A nanobody against a fungal A/B barrel protein

A lysine sits on a helix of our target, offering both a positive charge and a long hydrocarbon stem. The starting nanobody approaches it with two loops, CDR1 and CDR3, while CDR2 meets the helical surface nearby. The target is a stress-response A/B barrel domain-containing protein from Cadophora, possibly just one domain of it. Every structure here, and every verdict on binding, comes from computation rather than measurement.

Here is the target: MGGIIRVIMCKIPSEKGQQEFIELYRTMGATAVKDKKPYIVSLTIGVIYPDERSKGFNVVGKTEFKDLDDMKYYEIECEAHQKMKVRAHEIGIEDYILAYYEPAVEVTH

And here is the starting nanobody: QVQLVESGGGLVQAEGSLRLSCLVSGDIFSTAILGWYRQAPGKQREFVARIFSGGSTYYADSVRGRFTISKDNSKKTLYLQMGSLQPEDTAVYYCRLDEWISYWGQGTQVTVSS

Co-folded model of the target and the binder:
């Protein structure tokens, strides 16, 4: 039960920037380790479909962790995530929304 | 609101030492990548030093061994200890905070006289 979901939504004006950001996530997802082992439970990233309700946000990433300790490791210690942040400022991100939570409801069919 | 305020600049003799501080407002200090950049008159702003949230540090070749970057999470303060200063270190020094968006301080002047 009870993992942690982390979501980031970004406004990235250029399509090239959007694709570069997605590639940074691909590299980060392939290389992220804790004690030399993969620890990210799941990772998805994609371009948001055009819709006025998205308010200009156009890329969304979702990362799942087994617990809050792993999510905090991701934010503070994870070298792969930090390398992504170094490159991300060159992407031209204009705004972002970040949230993380423990799912209160999970339904699978 | 993220704000960065540098202090500690001034005039110093060659071979001298100086410590710069950057006070950061906001809760993202501990998760951010923090760094120092400098801009000499007529030149482009250049990288000096960086400290990652986990504590790993990186330096420009021109300052390696002379400058030390550090931080104090409880005080939300980034530091740059500068030793063996030379006239070519004269510049406005800026602190920078990188989360997904980059934030800059206003800069502090360092002048090294020969």
């Amino acid at each position: 039960m009870g993992g942690i979901i982390r979501v980031i939504m970004c406004k990235i004006p250029s399509e090239k920037g959007q694709q570069e950001f997605i590639e940074l996530y691909r590299t980060m997802g392939a290389t992220a380790v804790k004690d030399k082992k993969p620890y990210i439970v799941s990772l998805t990233i994609g371009v948001i479909y055009p819709d006025e309700r998205s308010k200009g946000f156009n890329v969304v990433g979702k990362t799942e962790f087994k617990d809050l300790d792993d999510m905090k490791y991701y934010e503070i210690e994870c070298e792969a995530h930090q390398k992504m942040k170094v490159r991300a400022h060159e992407i031209g991100i204009e705004d972002y929304i970040l949230a993380y939570y423990e799912p209160a409801v999970e339904v699978t069919h | 609101q993220v704000q960065l305020v540098e202090s500690g600049g001034g005039l110093v003799q060659a071979e001298g030492s100086l410590r710069l501080s950057c006070l950061v407002s906001g809760d993202i200090f501990s998760t951010a990548i923090l760094g120092w950049y400098r801009q000499a008159p007529g030149k482009q702003r250049e990288f000096v030093a960086r400290i990652f949230s986990g504590g790993s540090t990186y330096y420009a070749d021109s300052v390696r061994g002379r400058f030390t970057i550090s931080k104090d999470n409880s005080k939300k303060t980034l530091y740059l200890q500068m030793g063996s200063l030379q006239p070519e270190d004269t510049a406005v020094y800026y602190c920078r905070l990188d989360e997904w968006i980059s934030y800059w301080g206003q800069g502090t002047q360092v002048t090294v006289s020969s």

Numbering runs sequentially along each chain, without an antibody scheme. Mutations are always in the nanobody, and each variant is made from and compared with the incumbent, the best design so far.

We begin with F52Y/R96I. In CDR2, Phe52 rests against the target's Gln82 and Val86, while Arg96 in CDR3 hydrogen-bonds to its His89. Predicted affinity falls sharply, and no reliable pose emerges. The added hydroxyl or the lost hydrogen bond could be responsible.

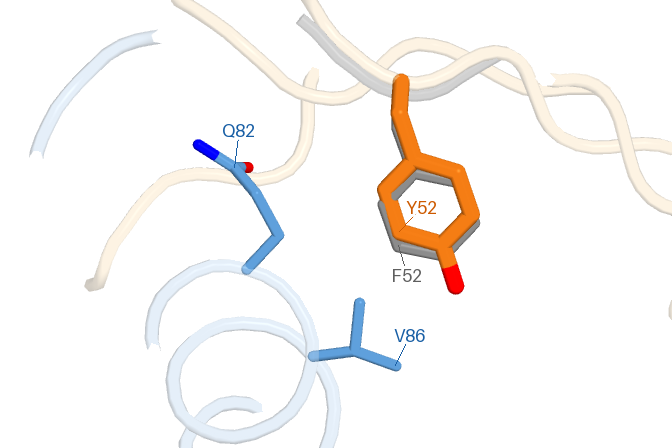
F52Y beside target Gln82 and Val86, with the old side chain gray, the new one orange and target residues blue. Each close-up shows one of several predicted models, with close polar atoms joined by dashes; some don't hold up in repeat predictions, and the text doesn't count them.

Next comes S30Y/I33V, in CDR1. Ser30 grazes the target's Ile76, and Ile33 lies against its Lys85 and Val86. Predicted affinity rises, making this the incumbent. Tyr30 still only grazes Ile76, but Val33 adds target Gln82, and the nanobody's Glu99 settles against Lys85. The shorter side chain may seat better, though neither mutation is tested alone.

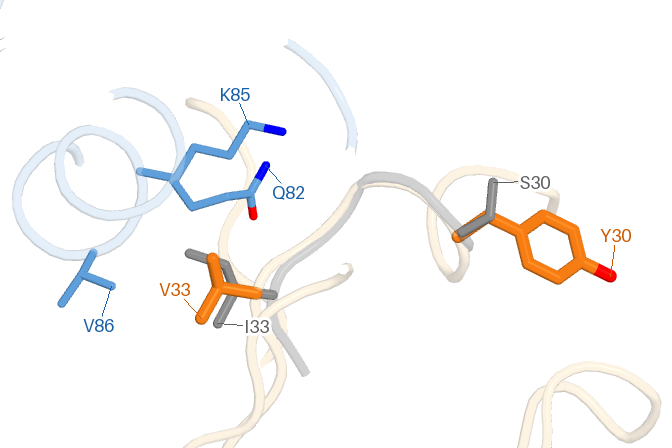
I33V and S30Y, with target Gln82, Lys85 and Val86.

In T31K/G54N, both original residues make backbone hydrogen bonds: Thr31 to the target's Lys85, and Gly54 to its Ile76. Thr31 also touches target Glu75. There is a steep fall in predicted affinity, with no trustworthy pose. A lysine might repel Lys85, or asparagine might crowd the close backbone approach.

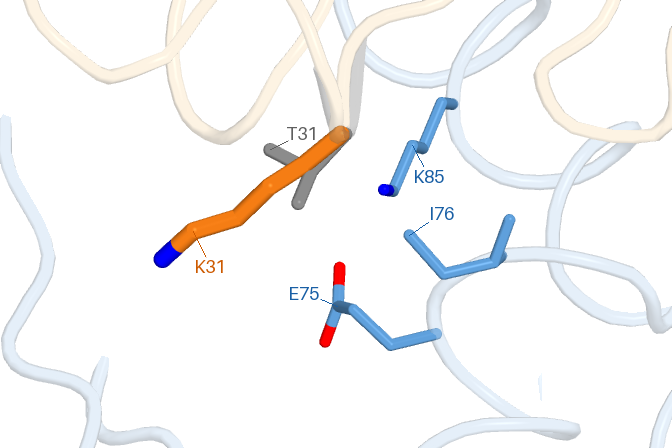
T31K laid onto the earlier design's pose, near target Glu75, Ile76 and Lys85.

F52I replaces a ring that now spans the target's Gln82, Lys83 and Val86. Predicted affinity falls. Isoleucine reaches only Gln82, suggesting that this stretch of helix needs the breadth of the ring as well as its hydrophobicity.

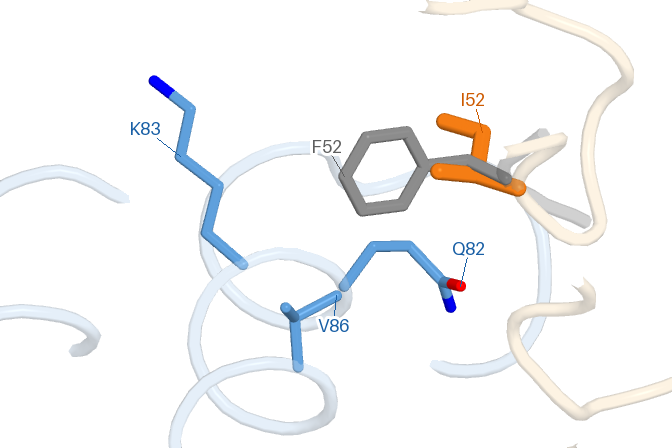
F52I with target Gln82, Lys83 and Val86.

S53F changes a CDR2 serine that hydrogen-bonds to the target's Gln82 and the backbone of its Ile76. Predicted affinity drops a long way, and the model cannot place the nanobody confidently. Phenylalanine has no hydroxyl and is probably too large for this spot.

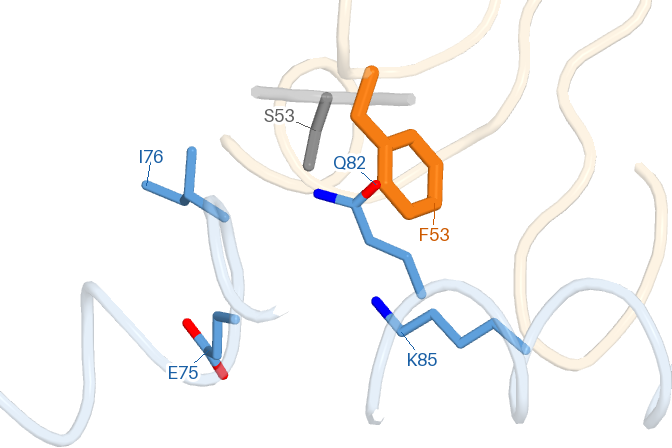
S53F with target Glu75, Ile76, Gln82 and Lys85.

Now take A32L/Y58L. Ala32 only brushes the target's Gln82, and Tyr58 is in light contact with its Glu79. The result is a large fall in predicted affinity and an uncertain pose. Such faint contacts explain little, though either residue might help shape its loop.

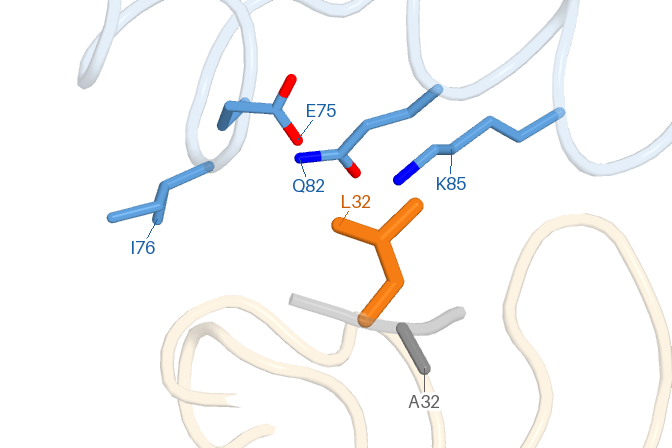
A32L with target Glu75, Ile76, Gln82 and Lys85.

D98W enlarges a CDR3 aspartate that skims the target's Lys85 and Val86. Predicted affinity holds about level, so the incumbent stays. Tryptophan lies against both residues and target His89, but Val33 loses its contact with Lys85, perhaps offsetting the gain.

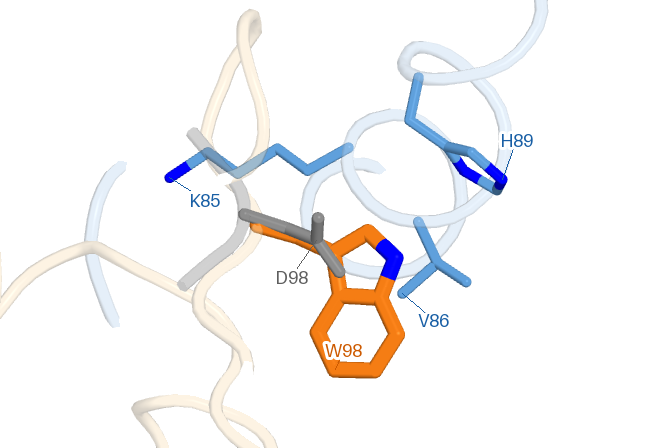
D98W with target Lys85, Val86 and His89.

Y30W/G54R changes the tyrosine that grazes the target's Ile76 and the glycine bonded to that residue's backbone. Here predicted affinity falls. Trp30 remains peripheral, while Arg54 keeps the backbone bond and reaches target Glu77. The contacts do not explain the loss, although the loop may prefer glycine's flexibility.

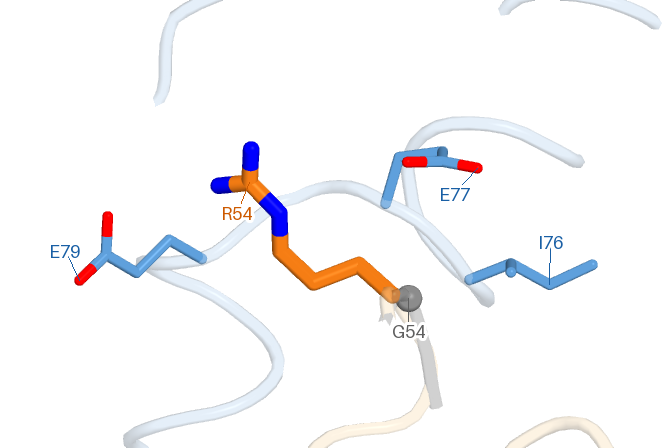
G54R with target Ile76, Glu77 and Glu79.

With T31I/V33A we alter Thr31, which meets the target's Glu75 and Lys85, and Val33, which covers its Gln82, Lys85 and Val86. The pair lowers predicted affinity. Ile31 keeps the old contacts and adds a backbone hydrogen bond to Gln82, but Ala33 hardly reaches the helix. That lost packing is the likelier cause.

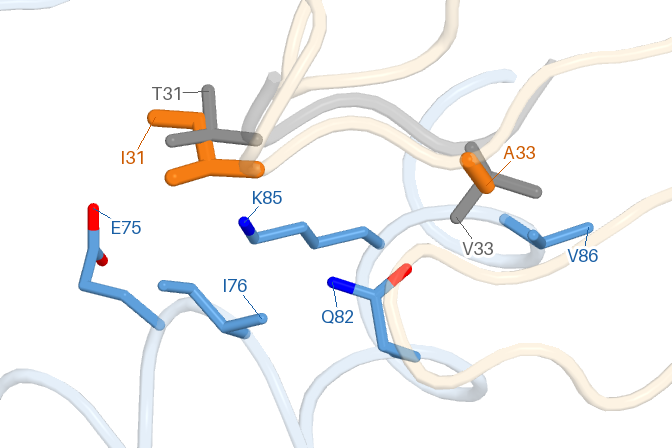
T31I and V33A with target Glu75, Ile76, Gln82, Lys85 and Val86.

V33Y puts a large ring in place of that same valine, against the target's Gln82, Lys85 and Val86. Predicted affinity falls. Tyrosine keeps Lys85 and Val86 but loses Gln82, and the nanobody's Arg50 comes away from Val86. The extra bulk seems to disturb the surrounding fit.

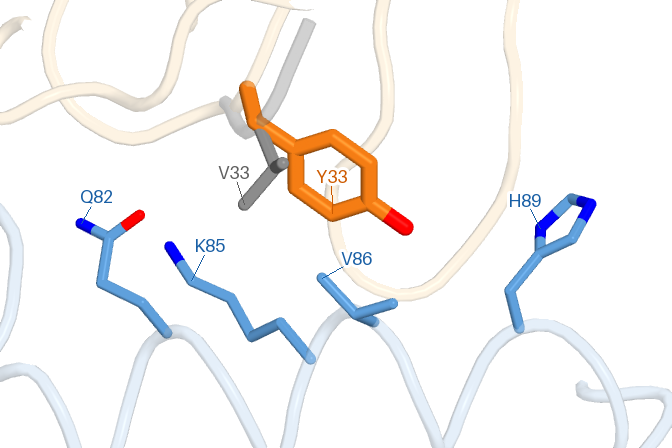
V33Y with target Gln82, Lys85, Val86 and His89.

S56N changes a CDR2 serine that hydrogen-bonds to the target's Glu79. Predicted affinity rises, and we carry the mutation forward. Asparagine keeps the bond and also lies against the glutamate. Its longer polar side chain plausibly fits better, even though Val33 loses touch with target Lys85.

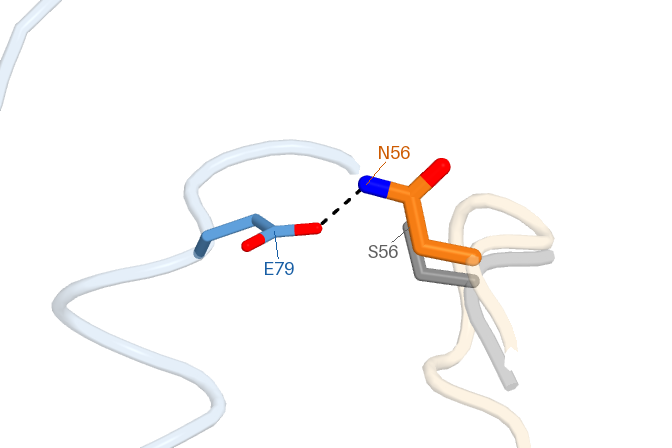
S56N with target Glu79.

V33G/R50K shortens two residues that touch the target's Val86, with Val33 also meeting its Gln82. Down goes predicted affinity, by a wide margin. Gly33 has no stable contact, Lys50 only skims Val86, and Phe52 loses target Glu79 and Gln82. New CDR3 contacts with target His89 and Ile93 apparently cannot replace that central packing.

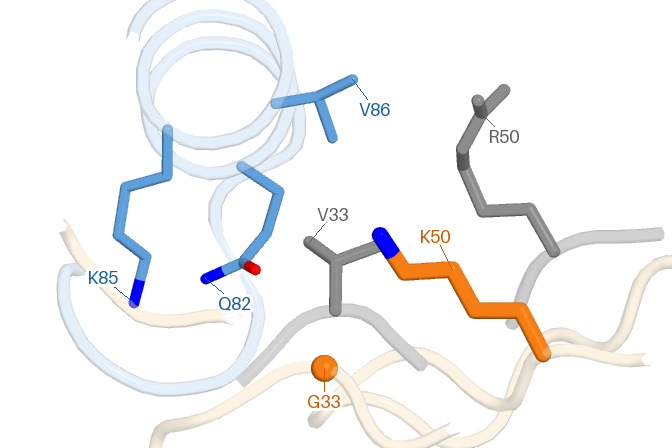
V33G and R50K with target Gln82, Lys85 and Val86.

Y58D replaces a tyrosine that by now hydrogen-bonds to the target's Glu79. We see predicted affinity fall. Aspartate makes no lasting contact, Asn56 loses its own bond to Glu79, and Phe52 loses target Glu79 and Lys83. A short, negative side chain is probably a poor neighbor for this glutamate.

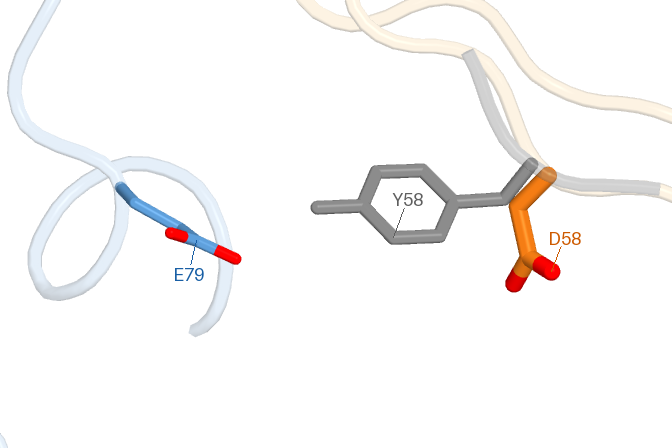
Y58D with target Glu79.

S53T adds just a methyl group to the serine that hydrogen-bonds with the target's Gln82 and Ile76 backbone. Predicted affinity falls steeply. Threonine keeps the Ile76 bond and still touches Gln82, but no longer hydrogen-bonds to it, and neither does Thr31. Together with the phenylalanine result, this suggests there is almost no spare room here.

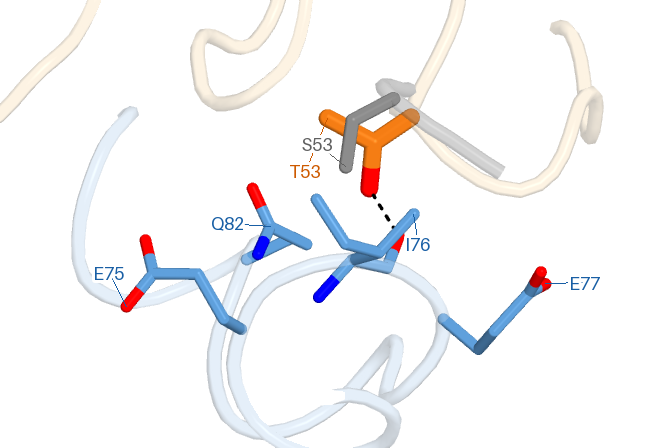
S53T with target Glu75, Ile76, Glu77 and Gln82.

S102T makes the same substitution in CDR3, where serine rests against the target's His89. Predicted affinity is essentially unchanged, and we keep serine. Threonine preserves the contact, while target Val86 gains the nanobody's Asp98 and loses its Phe52. This position appears to have room for a methyl.

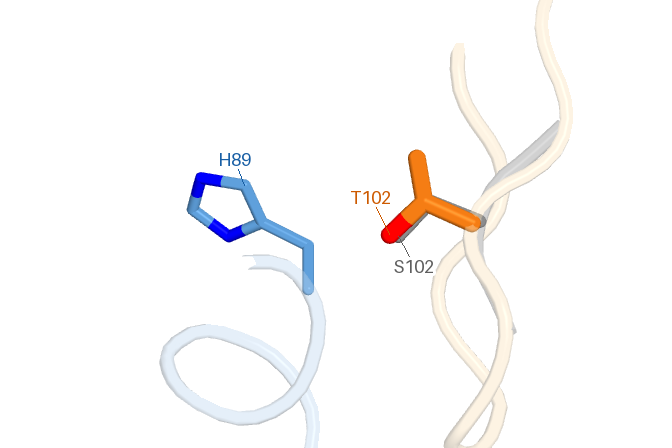
S102T with target His89.

W100Q replaces a CDR3 tryptophan nestled among the target's Ile8, Phe21, His81, Met84, Lys85, Ala88 and Tyr96. Predicted affinity rises, giving us a new incumbent. Glutamine retains only Ile8 and Tyr96, and Glu99 loses its salt bridge to Lys85. However, Val33 regains Lys85, and the nanobody's Arg96 and Asp98 engage target Val86. Perhaps the smaller residue lets the loop settle better, but the contacts alone would not have foretold this.

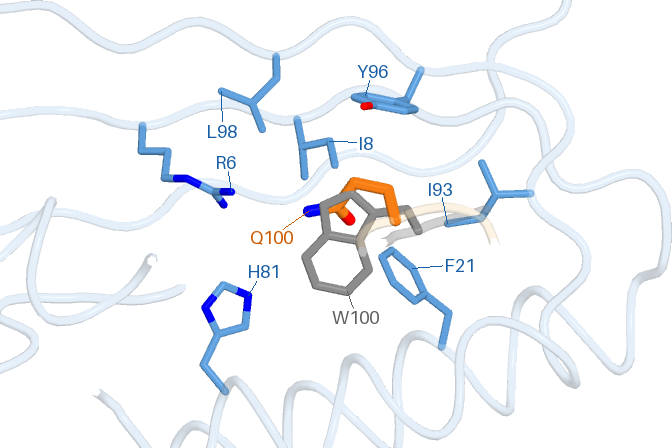
W100Q with target Arg6, Ile8, Phe21, His81, Ile93, Tyr96 and Leu98.

Y30F removes the hydroxyl from the tyrosine that grazes the target's Ile76. Predicted affinity hardly moves, and tyrosine stays. Phenylalanine makes the same marginal contact, so the hydroxyl seems to contribute little.

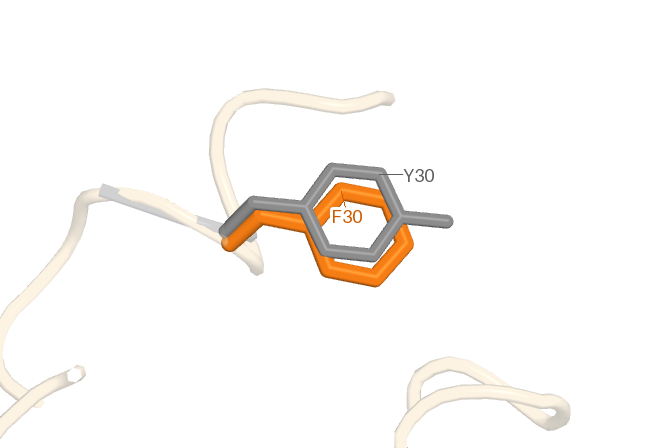
Y30F, with no target residue close enough to be drawn.

S53R/I101K introduces two positive charges. Ser53 bonds to the target's Ile76 and Gln82, and Ile101 in CDR3 lies against its Ile93 and Tyr96. A large fall in predicted affinity follows, with no dependable pose. Arginine probably overfills the serine's place, and lysine may suit the hydrophobic patch poorly.

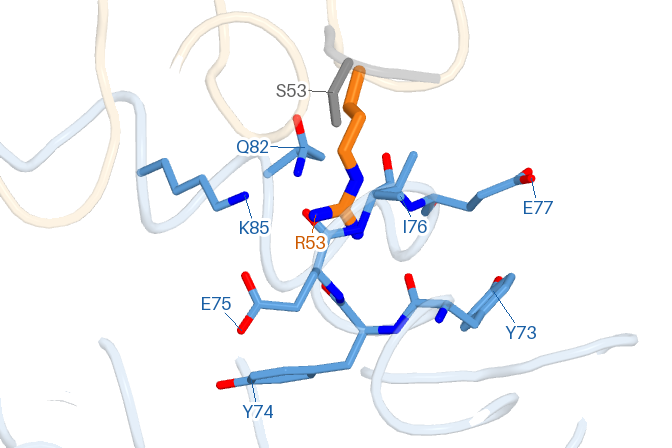
S53R laid onto the earlier design's pose, near target Tyr73, Tyr74, Glu75, Ile76, Glu77, Gln82 and Lys85.

G54S/Q100W changes the glycine bonded to the target's Ile76 backbone and the glutamine touching its Ile8 and Tyr96. Predicted affinity falls. Ser54 keeps the backbone bond and reaches target Glu77. Trp100 recovers its old contacts and Glu99 its salt bridge, while Val33 loses target Lys85 and Arg96 loses target Val86. This fits the earlier preference for glutamine, though serine may share the blame.

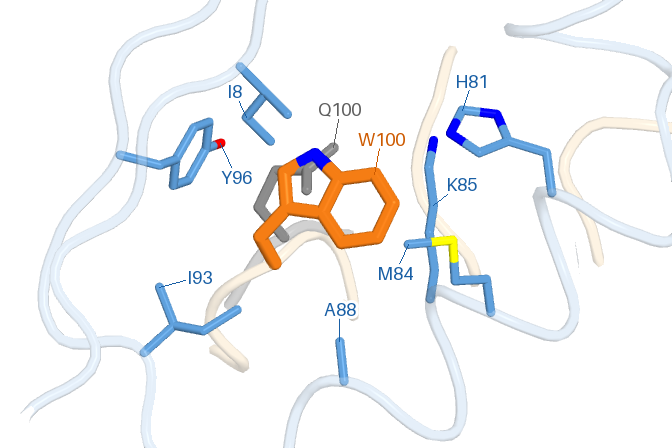
Q100W with target Ile8, His81, Met84, Lys85, Ala88, Ile93 and Tyr96.

The best design overall therefore carries S30Y/I33V/S56N/W100Q. Its predicted affinity is far above that of the start, and its interface is modelled with confidence.

Here is its sequence: QVQLVESGGGLVQAEGSLRLSCLVSGDIFYTAVLGWYRQAPGKQREFVARIFSGGNTYYADSVRGRFTISKDNSKKTLYLQMGSLQPEDTAVYYCRLDEQISYWGQGTQVTVSS

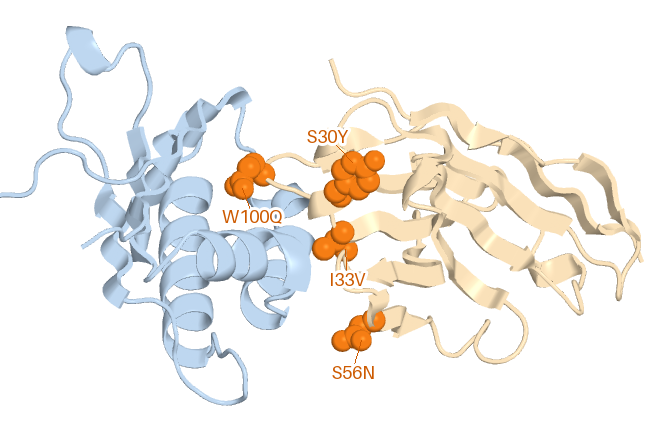
The final complex, with the target pale blue, the nanobody pale orange and side chains that differ from the start as orange spheres.

So what does this target want? The predictions favor a close fit of CDR1 and CDR2 against its helices. Ser53 supplies a small hydroxyl side chain between target Ile76 and Gln82, where even threonine is costly. Gly54 and Thr31 make backbone hydrogen bonds and are best kept, although they were only changed alongside other residues. The target's helical face from Gln82 to Val86 suits the broad ring of Phe52 and a modest hydrophobic side chain such as Val33, with Arg50 alongside. Its Glu79 favors the neutral hydrogen-bond donors Asn56 and Tyr58.

In CDR3, the predictions favor glutamine over tryptophan at position 100, with hydrophobic Ile101 beside target Ile93 and Tyr96, and Arg96 reaching target Val86 and His89. Nanobody positions 30, 98 and 102 tolerate the single changes tried. They argue against added bulk at 53, very large or very small residues at 33, and a negative charge at 58. They also caution against adding contacts for their own sake, since a larger side chain can touch more of this target without raising predicted affinity.